# A nanobody against olivetolic acid cyclase

The site on olivetolic acid cyclase from Cannabis sativa poses a mixed chemical problem. Greasy helical side chains lie near acidic and basic ones, with a loop and strands alongside, so a binder has to cover nonpolar surface without leaving polar groups stranded. All structures and binding outcomes here are computed predictions, not experimental measurements.

Target sequence: MAVKHLIILKFKDEITEAQKEEFFKTYVNLVNIIPAMKDVYWGKDVTQKNKEEGYTHIVEVTFESVETIQDYIIHPAHVGFGDVYRSFWEKLLIFDYTPRK

Starting nanobody: QVQLQESGGGLVQAGGSLRLSCAASGNDIILIKMGWYRQAPGKERELVASIGISGITKYADSVKGRFTISRDNAKNTVYLQMNSLKPEDTAVYYCAAIDYRLWLINPLPLEETGYWGQGTQVTVSS

Structure prediction before any mutation:
């Protein structure tokens, strides 16, 4: 069953808008490298109803199953992305769910 | 929450070989990086070799060509094959690992943020 992998994040204060754009451009390009990744979207929080929590951005990736998320986690391109960019975020929330109507 | 258990140390003559093993245990762990460090008496702990979950390796210059790191991801176990041992290789060898969750929040090197084993003594006699 399809799974949505959500990454909600807050960047460290010193990360510039240009660095954030580089971050997301590089992350989205992983869809061209990692076969398990389907459909990648990202965006800013447009309503800011939980602004006090500090999170500002979200990434959504579709996987065919929970098992294929594991393939993504261990893929050299994903690990390499994390080695370069994990210092950009202050904190993350990750939710994986199967959409229901 | 990750526990590391080394084995395979001992006494060996110069030119000999040893194979170190380190098994990790814990619930739902994904060990992004594992490695071996060593500490000789009176010296600081130094990296010997590390291996990422995808197989990318790194070696200290002093062991390149003599030591080989490998891992069995199904067993959460890392190995260090040590060939052509020299008296200078005498040290306590420590296993280190970092799991995916810590790796996500800790940008610092494995030696500062990882889990550590208790160490195993390797002694190379001349």
């Amino acid at each position: 069953m399809a799974v949505k992998h959500l990454i909600i994040l807050k960047f460290k204060d010193e990360i510039t808008e240009a660095q954030k754009e580089e971050f997301f451009k590089t992350y989205v390009n992983l869809v061209n490298i990692i076969p398990a990744m389907k459909d990648v979207y990202w965006g800013k929080d447009v309503t800011q109803k939980n602004k006090e929590e500090g999170y500002t951005h979200i990434v959504e990736v579709t996987f065919e199953s929970v098992e294929t998320i594991q393939d993504y986690i261990i893929h050299p391109a994903h690990v390499g992305f994390g080695d370069v960019y994990r210092s950009f975020w202050e904190k993350l929330l990750i939710f994986d769910y199967t959409p229901r109507k | 929450q990750v526990q590391l258990q080394e084995s395979g140390g001992g006494l060996v003559q110069a030119g000999g070989s040893l194979r170190l093993s380190c098994a990790a245990s814990g619930n739902d762990i994904i060990l992004i990086k594992m490695g071996w460090y060593r500490q000789a008496p009176g010296k600081e702990r130094e990296l010997v070799a590390s291996i990422g979950i995808s197989g990318i390796t790194k070696y200290a210059d002093s062991v390149k060509g003599r030591f080989t790191i490998s891992r069995d991801n199904a067993k959460n176990t890392v190995y260090l094959q040590m060939n052509s041992l020299k008296p200078e290789d005498t040290a306590v060898y420590y296993c280190a690992a970092i799991d995916y969750r810590l790796w996500l929040i800790n940008p610092l090197p494995l030696e500062e943020t990882g889990y550590w084993g208790q160490g195993t003594q390797v002694t190379v006699s001349s």

Numbering runs sequentially along each chain, without an antibody scheme. Changes are always in the binder. Each design is compared with the template, the best design up to that point, which at first is the starting nanobody.

## CDR1 and CDR3 on the helical face

The first design is I32M+Y100V. Binder I32, in CDR1, rests on target V79, while Y100, in CDR3, lies against target I73 and H78. The pair is expected to hurt badly. No reliable placement on the target emerges, and either change could be responsible.

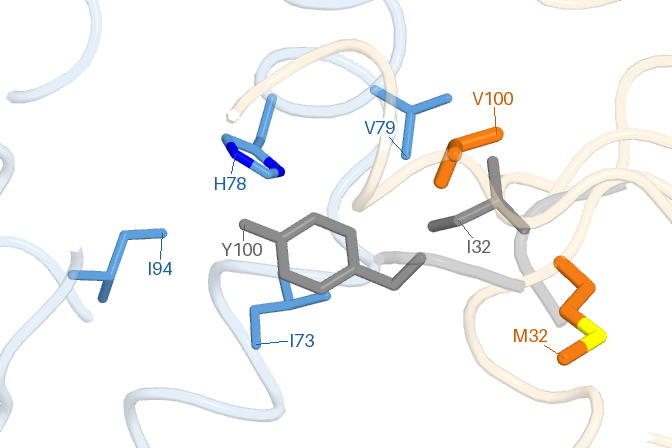
I32M+Y100V laid onto the template's pose near target I73, H78 and V79, with old side chains gray, new ones orange and target residues blue. In every panel, a dashed line is a polar contact in that particular model; the description keeps to bonds found in a majority of the models.

Y100F+L104V removes the hydroxyl from that tyrosine and shortens CDR3 L104, which touches target W89 and hydrogen-bonds to it through the backbone. This too is expected to hurt severely. The binding mode becomes uncertain, and the two changes cannot be separated here.

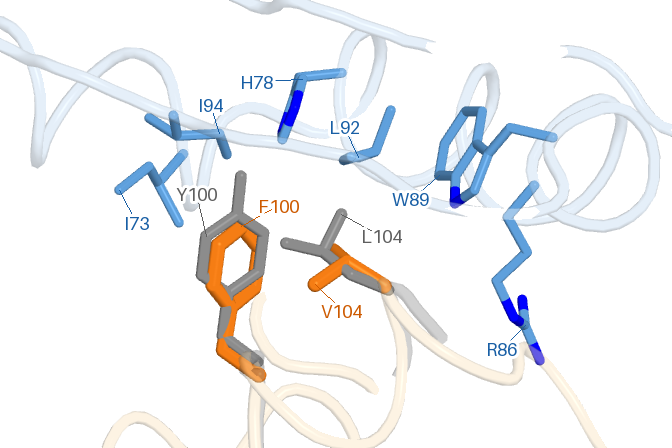
Y100F+L104V laid onto the template's pose near target I73, H78 and W89.

I32M alone replaces the branched side chain on target V79 with a longer, more flexible one. It is expected to hurt greatly, leaving no dependable pose. Since methionine is also nonpolar, the position probably depends on isoleucine's shape.

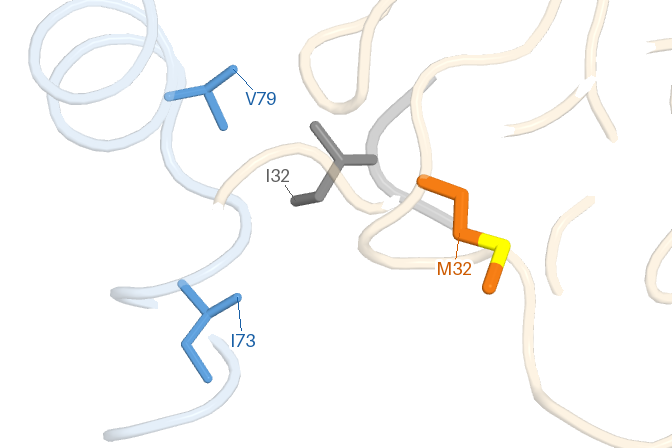
I32M laid onto the template's pose beside target I73 and V79.

Y100F alone keeps the ring that meets target I73 and H78. The prediction is that it hurts sharply, with no convincing complex. The hydroxyl appears to matter, although the template shows no hydrogen bond from it to the target that would explain why.

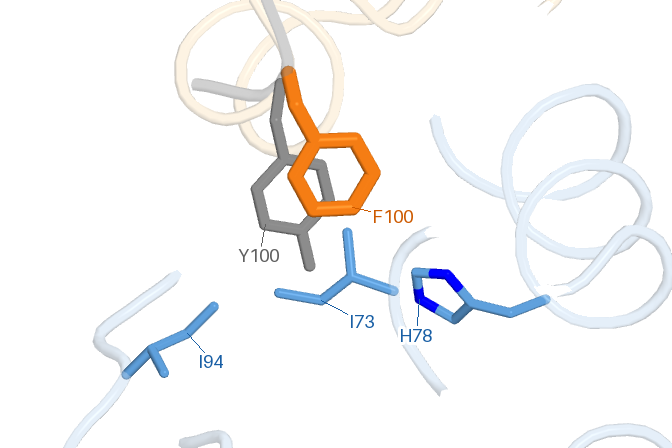
Y100F laid onto the template's pose beside target I73, H78 and I94.

## CDR3 at the loop and strands

I105L+N106P alters adjacent CDR3 residues. I105 has no steady target contact, and N106 makes a backbone hydrogen bond to target R86. Together the changes are expected to help, and this design becomes the template. L105 now makes the backbone bond to R86, while P106 sits against target W89 and E90. Binder L104 trades its packing against W89 for target I94 but keeps its backbone bond, and binder W103 gains target H78 while losing packing against D83. Proline may stiffen the loop in a useful shape, though neither change is tested alone.

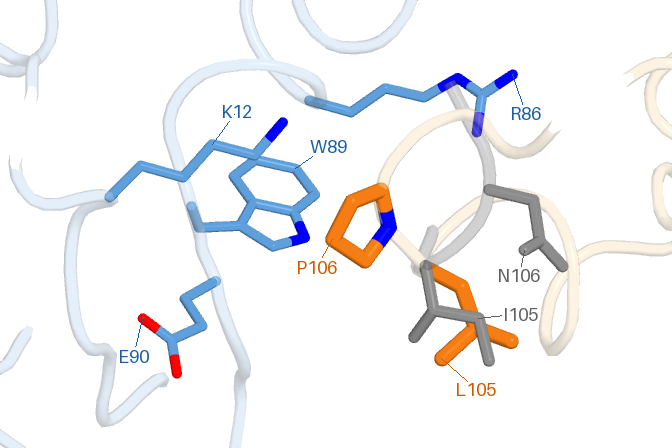
I105L+N106P with target K12, R86, W89 and E90.

S54N+L104F enlarges CDR2 S54, which touches target P76, and L104, which now lies on target L92 and I94. Expected to hurt considerably, the design finds no trustworthy pose. A rigid phenyl ring may fit poorly against the strand, but asparagine could equally be at fault.

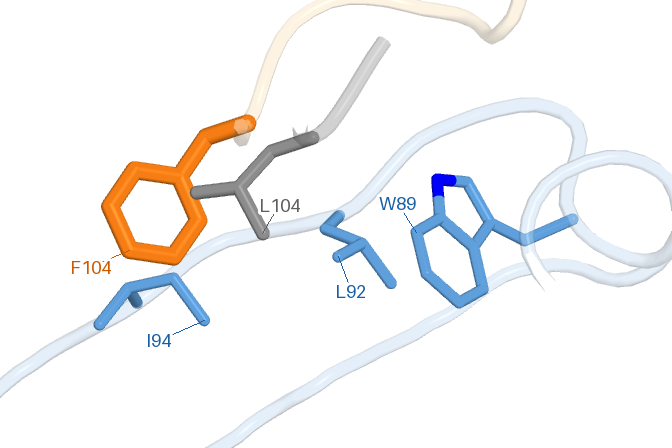
L104F beside target W89, L92 and I94.

## CDR2 and Y100 along the helix

S54T+Y100E adds a methyl group to the serine on target P76 and swaps the tyrosine on target I73 for an acid. The combination is expected to hurt a great deal, and its placement is unresolved. A carboxylate is a poor partner for isoleucine, though the threonine's share is unknown.

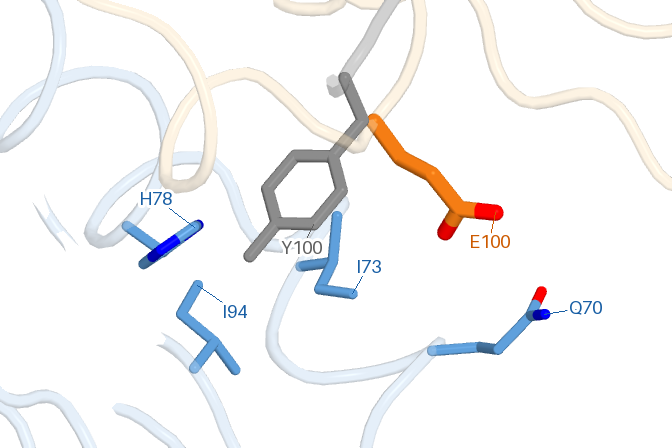
Y100E among target Q70, I73, H78 and I94.

I53A+S54I shrinks the CDR2 residue on target I74 and enlarges its neighbor on target P76. This is expected to hurt, so the template stays. Both new residues keep those partners, but binder W103 no longer packs against target R86, and L105 loses its backbone bond there. Redistributing bulk in CDR2 may shift the nanobody enough to disturb CDR3.

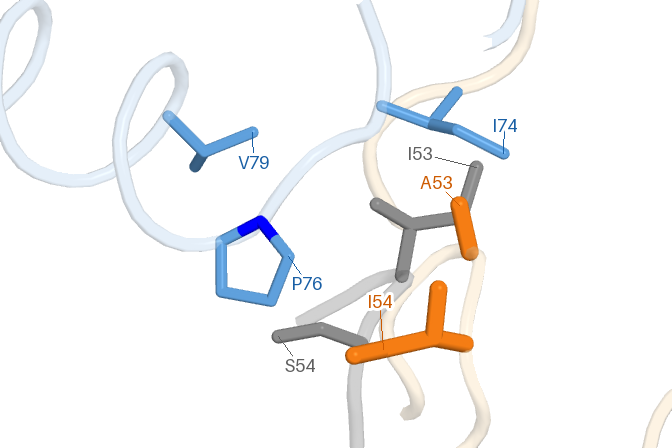
I53A+S54I facing target I74, P76 and V79.

S54N+Y100R puts an amide in place of the serine on target P76 and a positive charge in place of the ring on target I73. The changes are expected to hurt heavily, and no credible pose remains. Losing the tyrosine could be enough, so this says little about asparagine.

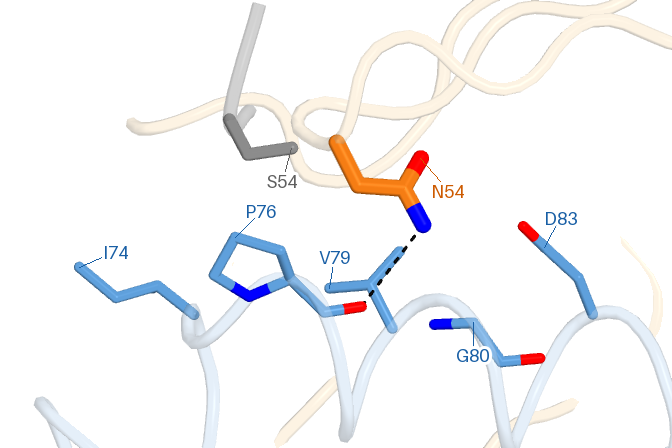
S54N near target I74, P76, V79 and D83.

G52L adds a side chain to a CDR2 glycine with no steady target contact. The change is expected to help and is carried into the template. L52 reaches target V79 and D83. Binder I32 and W103 give up their packing against V79, and W103 also leaves target H78 and regains D83. Leucine likely fills space that glycine left empty, taking over coverage of the valine.

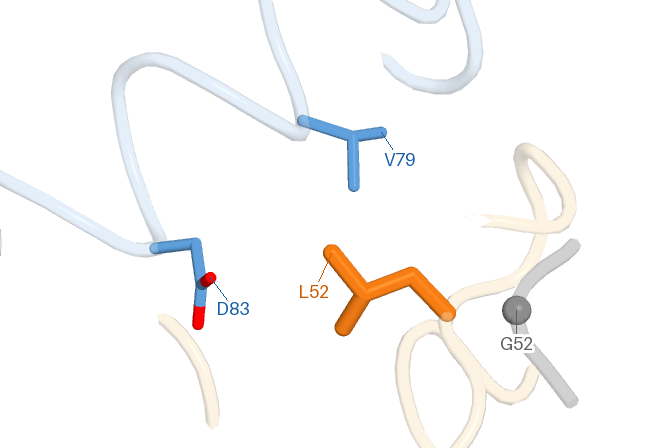
G52L against target V79 and D83.

## The helix around R86

P107D introduces an acid where a CDR3 proline rests on target R86 and S87. It is expected to hurt substantially. D107 forms a salt bridge with target K12 in place of those contacts, and the charge pair apparently cannot make up for the lost packing and rigidity.

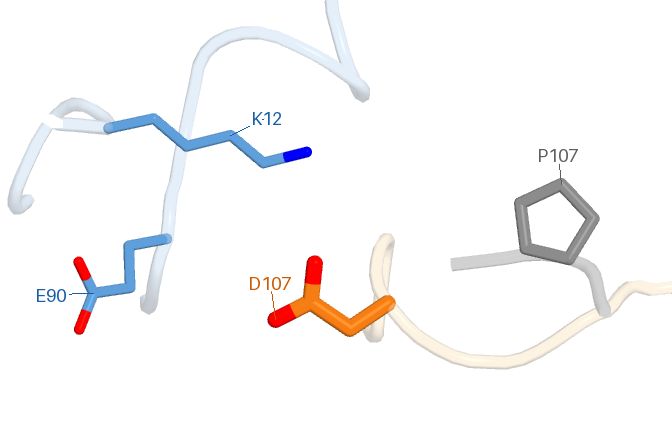
P107D near target K12 and E90, with the old binder laid onto the new pose.

P107S offers target R86 and S87 a small polar residue instead of the same proline. It is expected to hurt, though less than aspartate. Serine keeps both partners, so the contacts do not explain the loss; a looser backbone might.

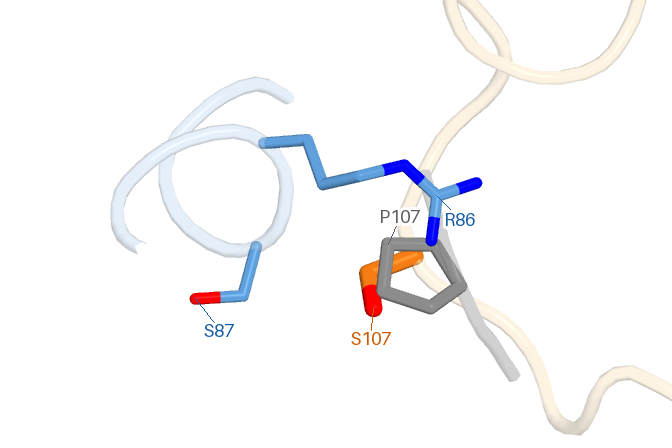
P107S beside target R86 and S87.

K58L+Y100F removes a CDR2 lysine that only grazes target D83, along with the hydroxyl of the tyrosine on target I73. The design is expected to hurt markedly and has no well-defined pose. Y100F was damaging alone on the starting template, so the lysine's role stays open.

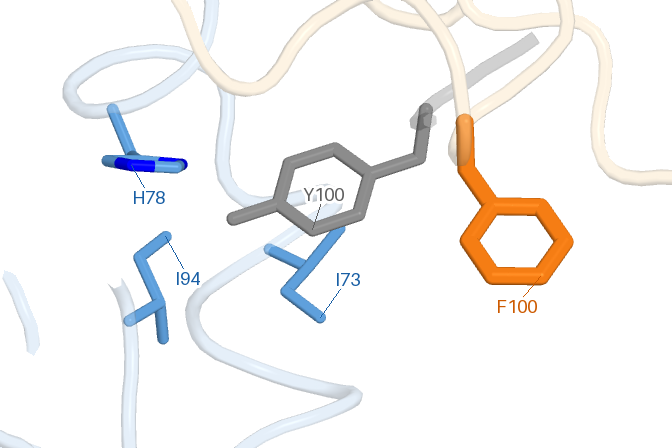
Y100F laid onto the template's pose near target I73, H78 and I94.

Y100L+W103D replaces two CDR3 aromatics. Y100 touches target I73, while W103 spans target G82, D83 and R86 and bonds to R86 through the backbone. This is expected to hurt drastically, with no secure placement. Aspartate would cover far less helix and bring like charge near D83, but the loss of Y100 confounds that reading.

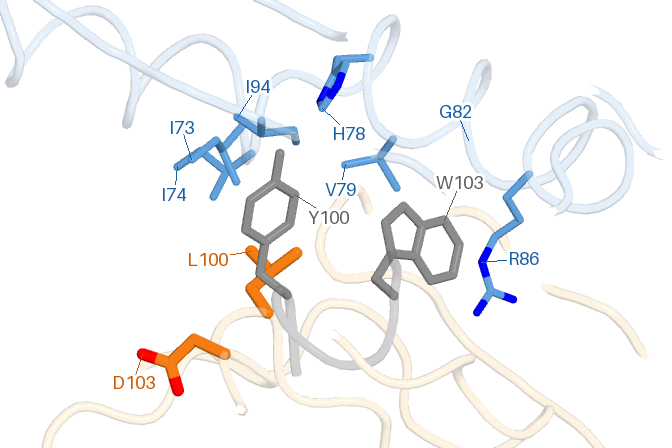
Y100L+W103D laid onto the template's pose near target I73, G82 and R86.

P107Y exchanges the proline on target R86 and S87 for a large aromatic. The swap is expected to hurt. Tyrosine retains both contacts, but binder L105 loses its backbone bond to R86. With acidic, small and bulky replacements all falling short, proline's hold on the loop's shape is the likeliest common explanation.

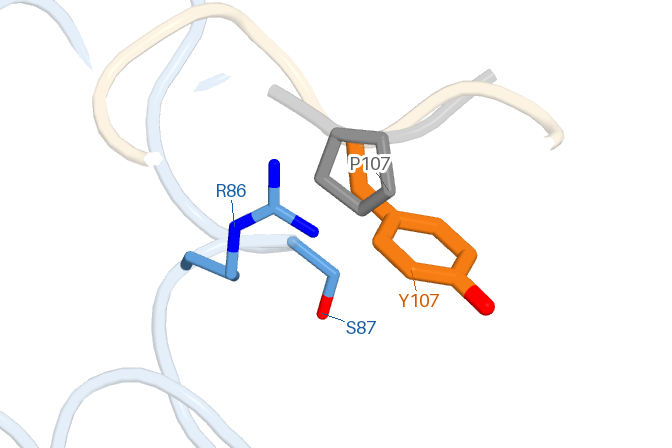
P107Y beside target R86 and S87.

## The CDR3 flank and the contact rim

L108V+T113G trims two CDR3 residues, neither in steady contact with the target. The pair is expected to help and joins the template. The new residues make no steady contact either, so the interface offers no direct explanation. They may let the loop settle more comfortably, and their separate effects are unknown.

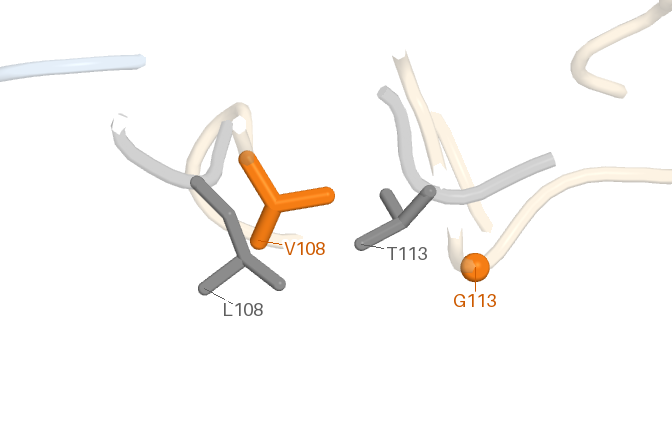
L108V+T113G, with no target residue close enough to be drawn.

Y100F+P106N alters the tyrosine, now on target I73 and H78, and restores asparagine where proline meets target K12, W89 and E90. The two are expected to hurt severely, and no reliable complex forms in the prediction. This fits the earlier Y100F results without isolating the reversion.

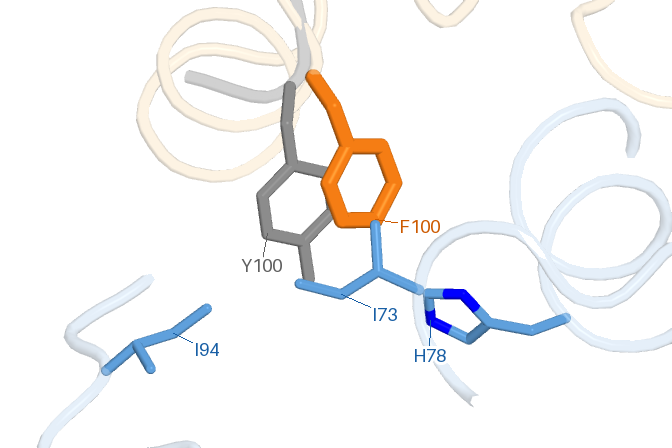
Y100F laid onto the template's pose alongside target I73, H78 and I94.

I32M+I56N changes I32, now only brushing target I73 and V79, and CDR2 I56, which has no steady target contact. It is expected to hurt greatly, leaving the pose undetermined. If methionine is again responsible, I32 may matter more for supporting the binder's loops than for touching the target.

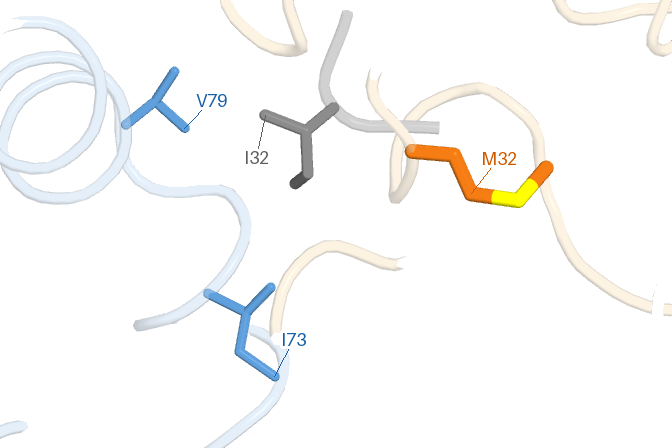
I32M next to target I73 and V79.

P106D places an acid at the proline that contacts target K12, W89 and E90. The change is expected to hurt badly, and the nanobody cannot be placed with confidence. Aspartate could pair with K12, but it probably suffers from the nearby E90 and from the loss of proline's ring.

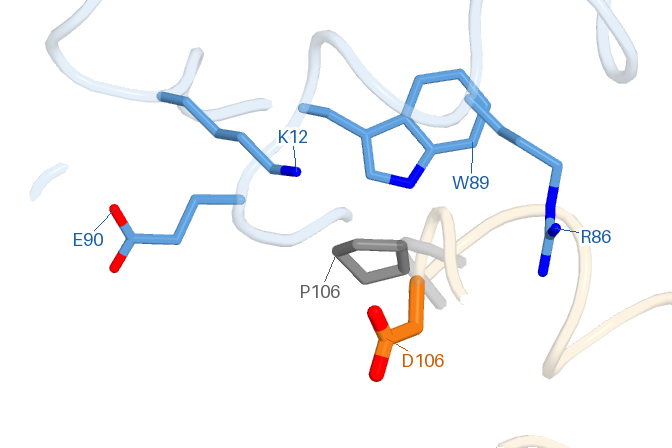
P106D laid onto the template's pose near target K12, R86, W89 and E90.

## The complete interface

The best design carries G52L+I105L+N106P+L108V+T113G. It is predicted to bind far better than the starting nanobody, though confidence in its modelled interface is only moderate.

Final nanobody: QVQLQESGGGLVQAGGSLRLSCAASGNDIILIKMGWYRQAPGKERELVASILISGITKYADSVKGRFTISRDNAKNTVYLQMNSLKPEDTAVYYCAAIDYRLWLLPPVPLEEGGYWGQGTQVTVSS

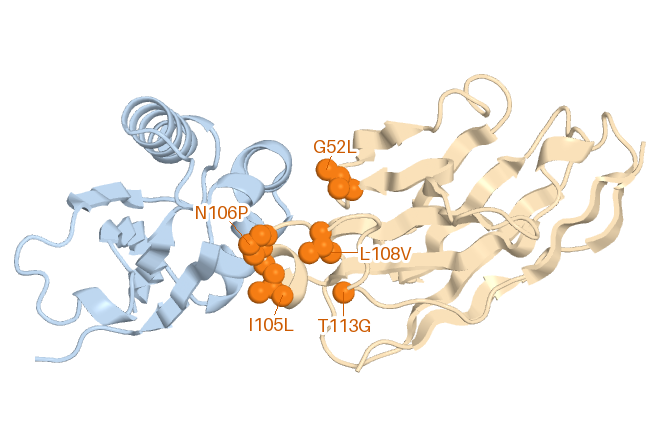
The whole final complex, with the target pale blue, the binder pale orange and side chains that differ from the start as orange spheres.

The predictions favor close, mostly nonpolar coverage of the helical face. In CDR2, L52 covers target V79 and D83, I53 meets target I74 and V79, and the small S54 sits by target P76. In CDR3, they favor tyrosine at 100 against target I73 and H78, and retain the broad ring of W103 across target G82, D83 and R86.

Further along, binder L102, W103 and L105 make backbone hydrogen bonds to target R86. Binder L104 makes one to target W89 while its aliphatic side chain lies on target L92 and I94. Prolines are favored at binder 106 and 107, with the smaller V108 and G113 favored as a pair away from the contact surface.

The predictions argue against methionine at binder 32, against even phenylalanine in place of Y100, and against replacing either proline, especially with aspartate. Changes to I53, S54, W103 and L104 also fare poorly, but appear only in pairs, so their individual requirements are less certain.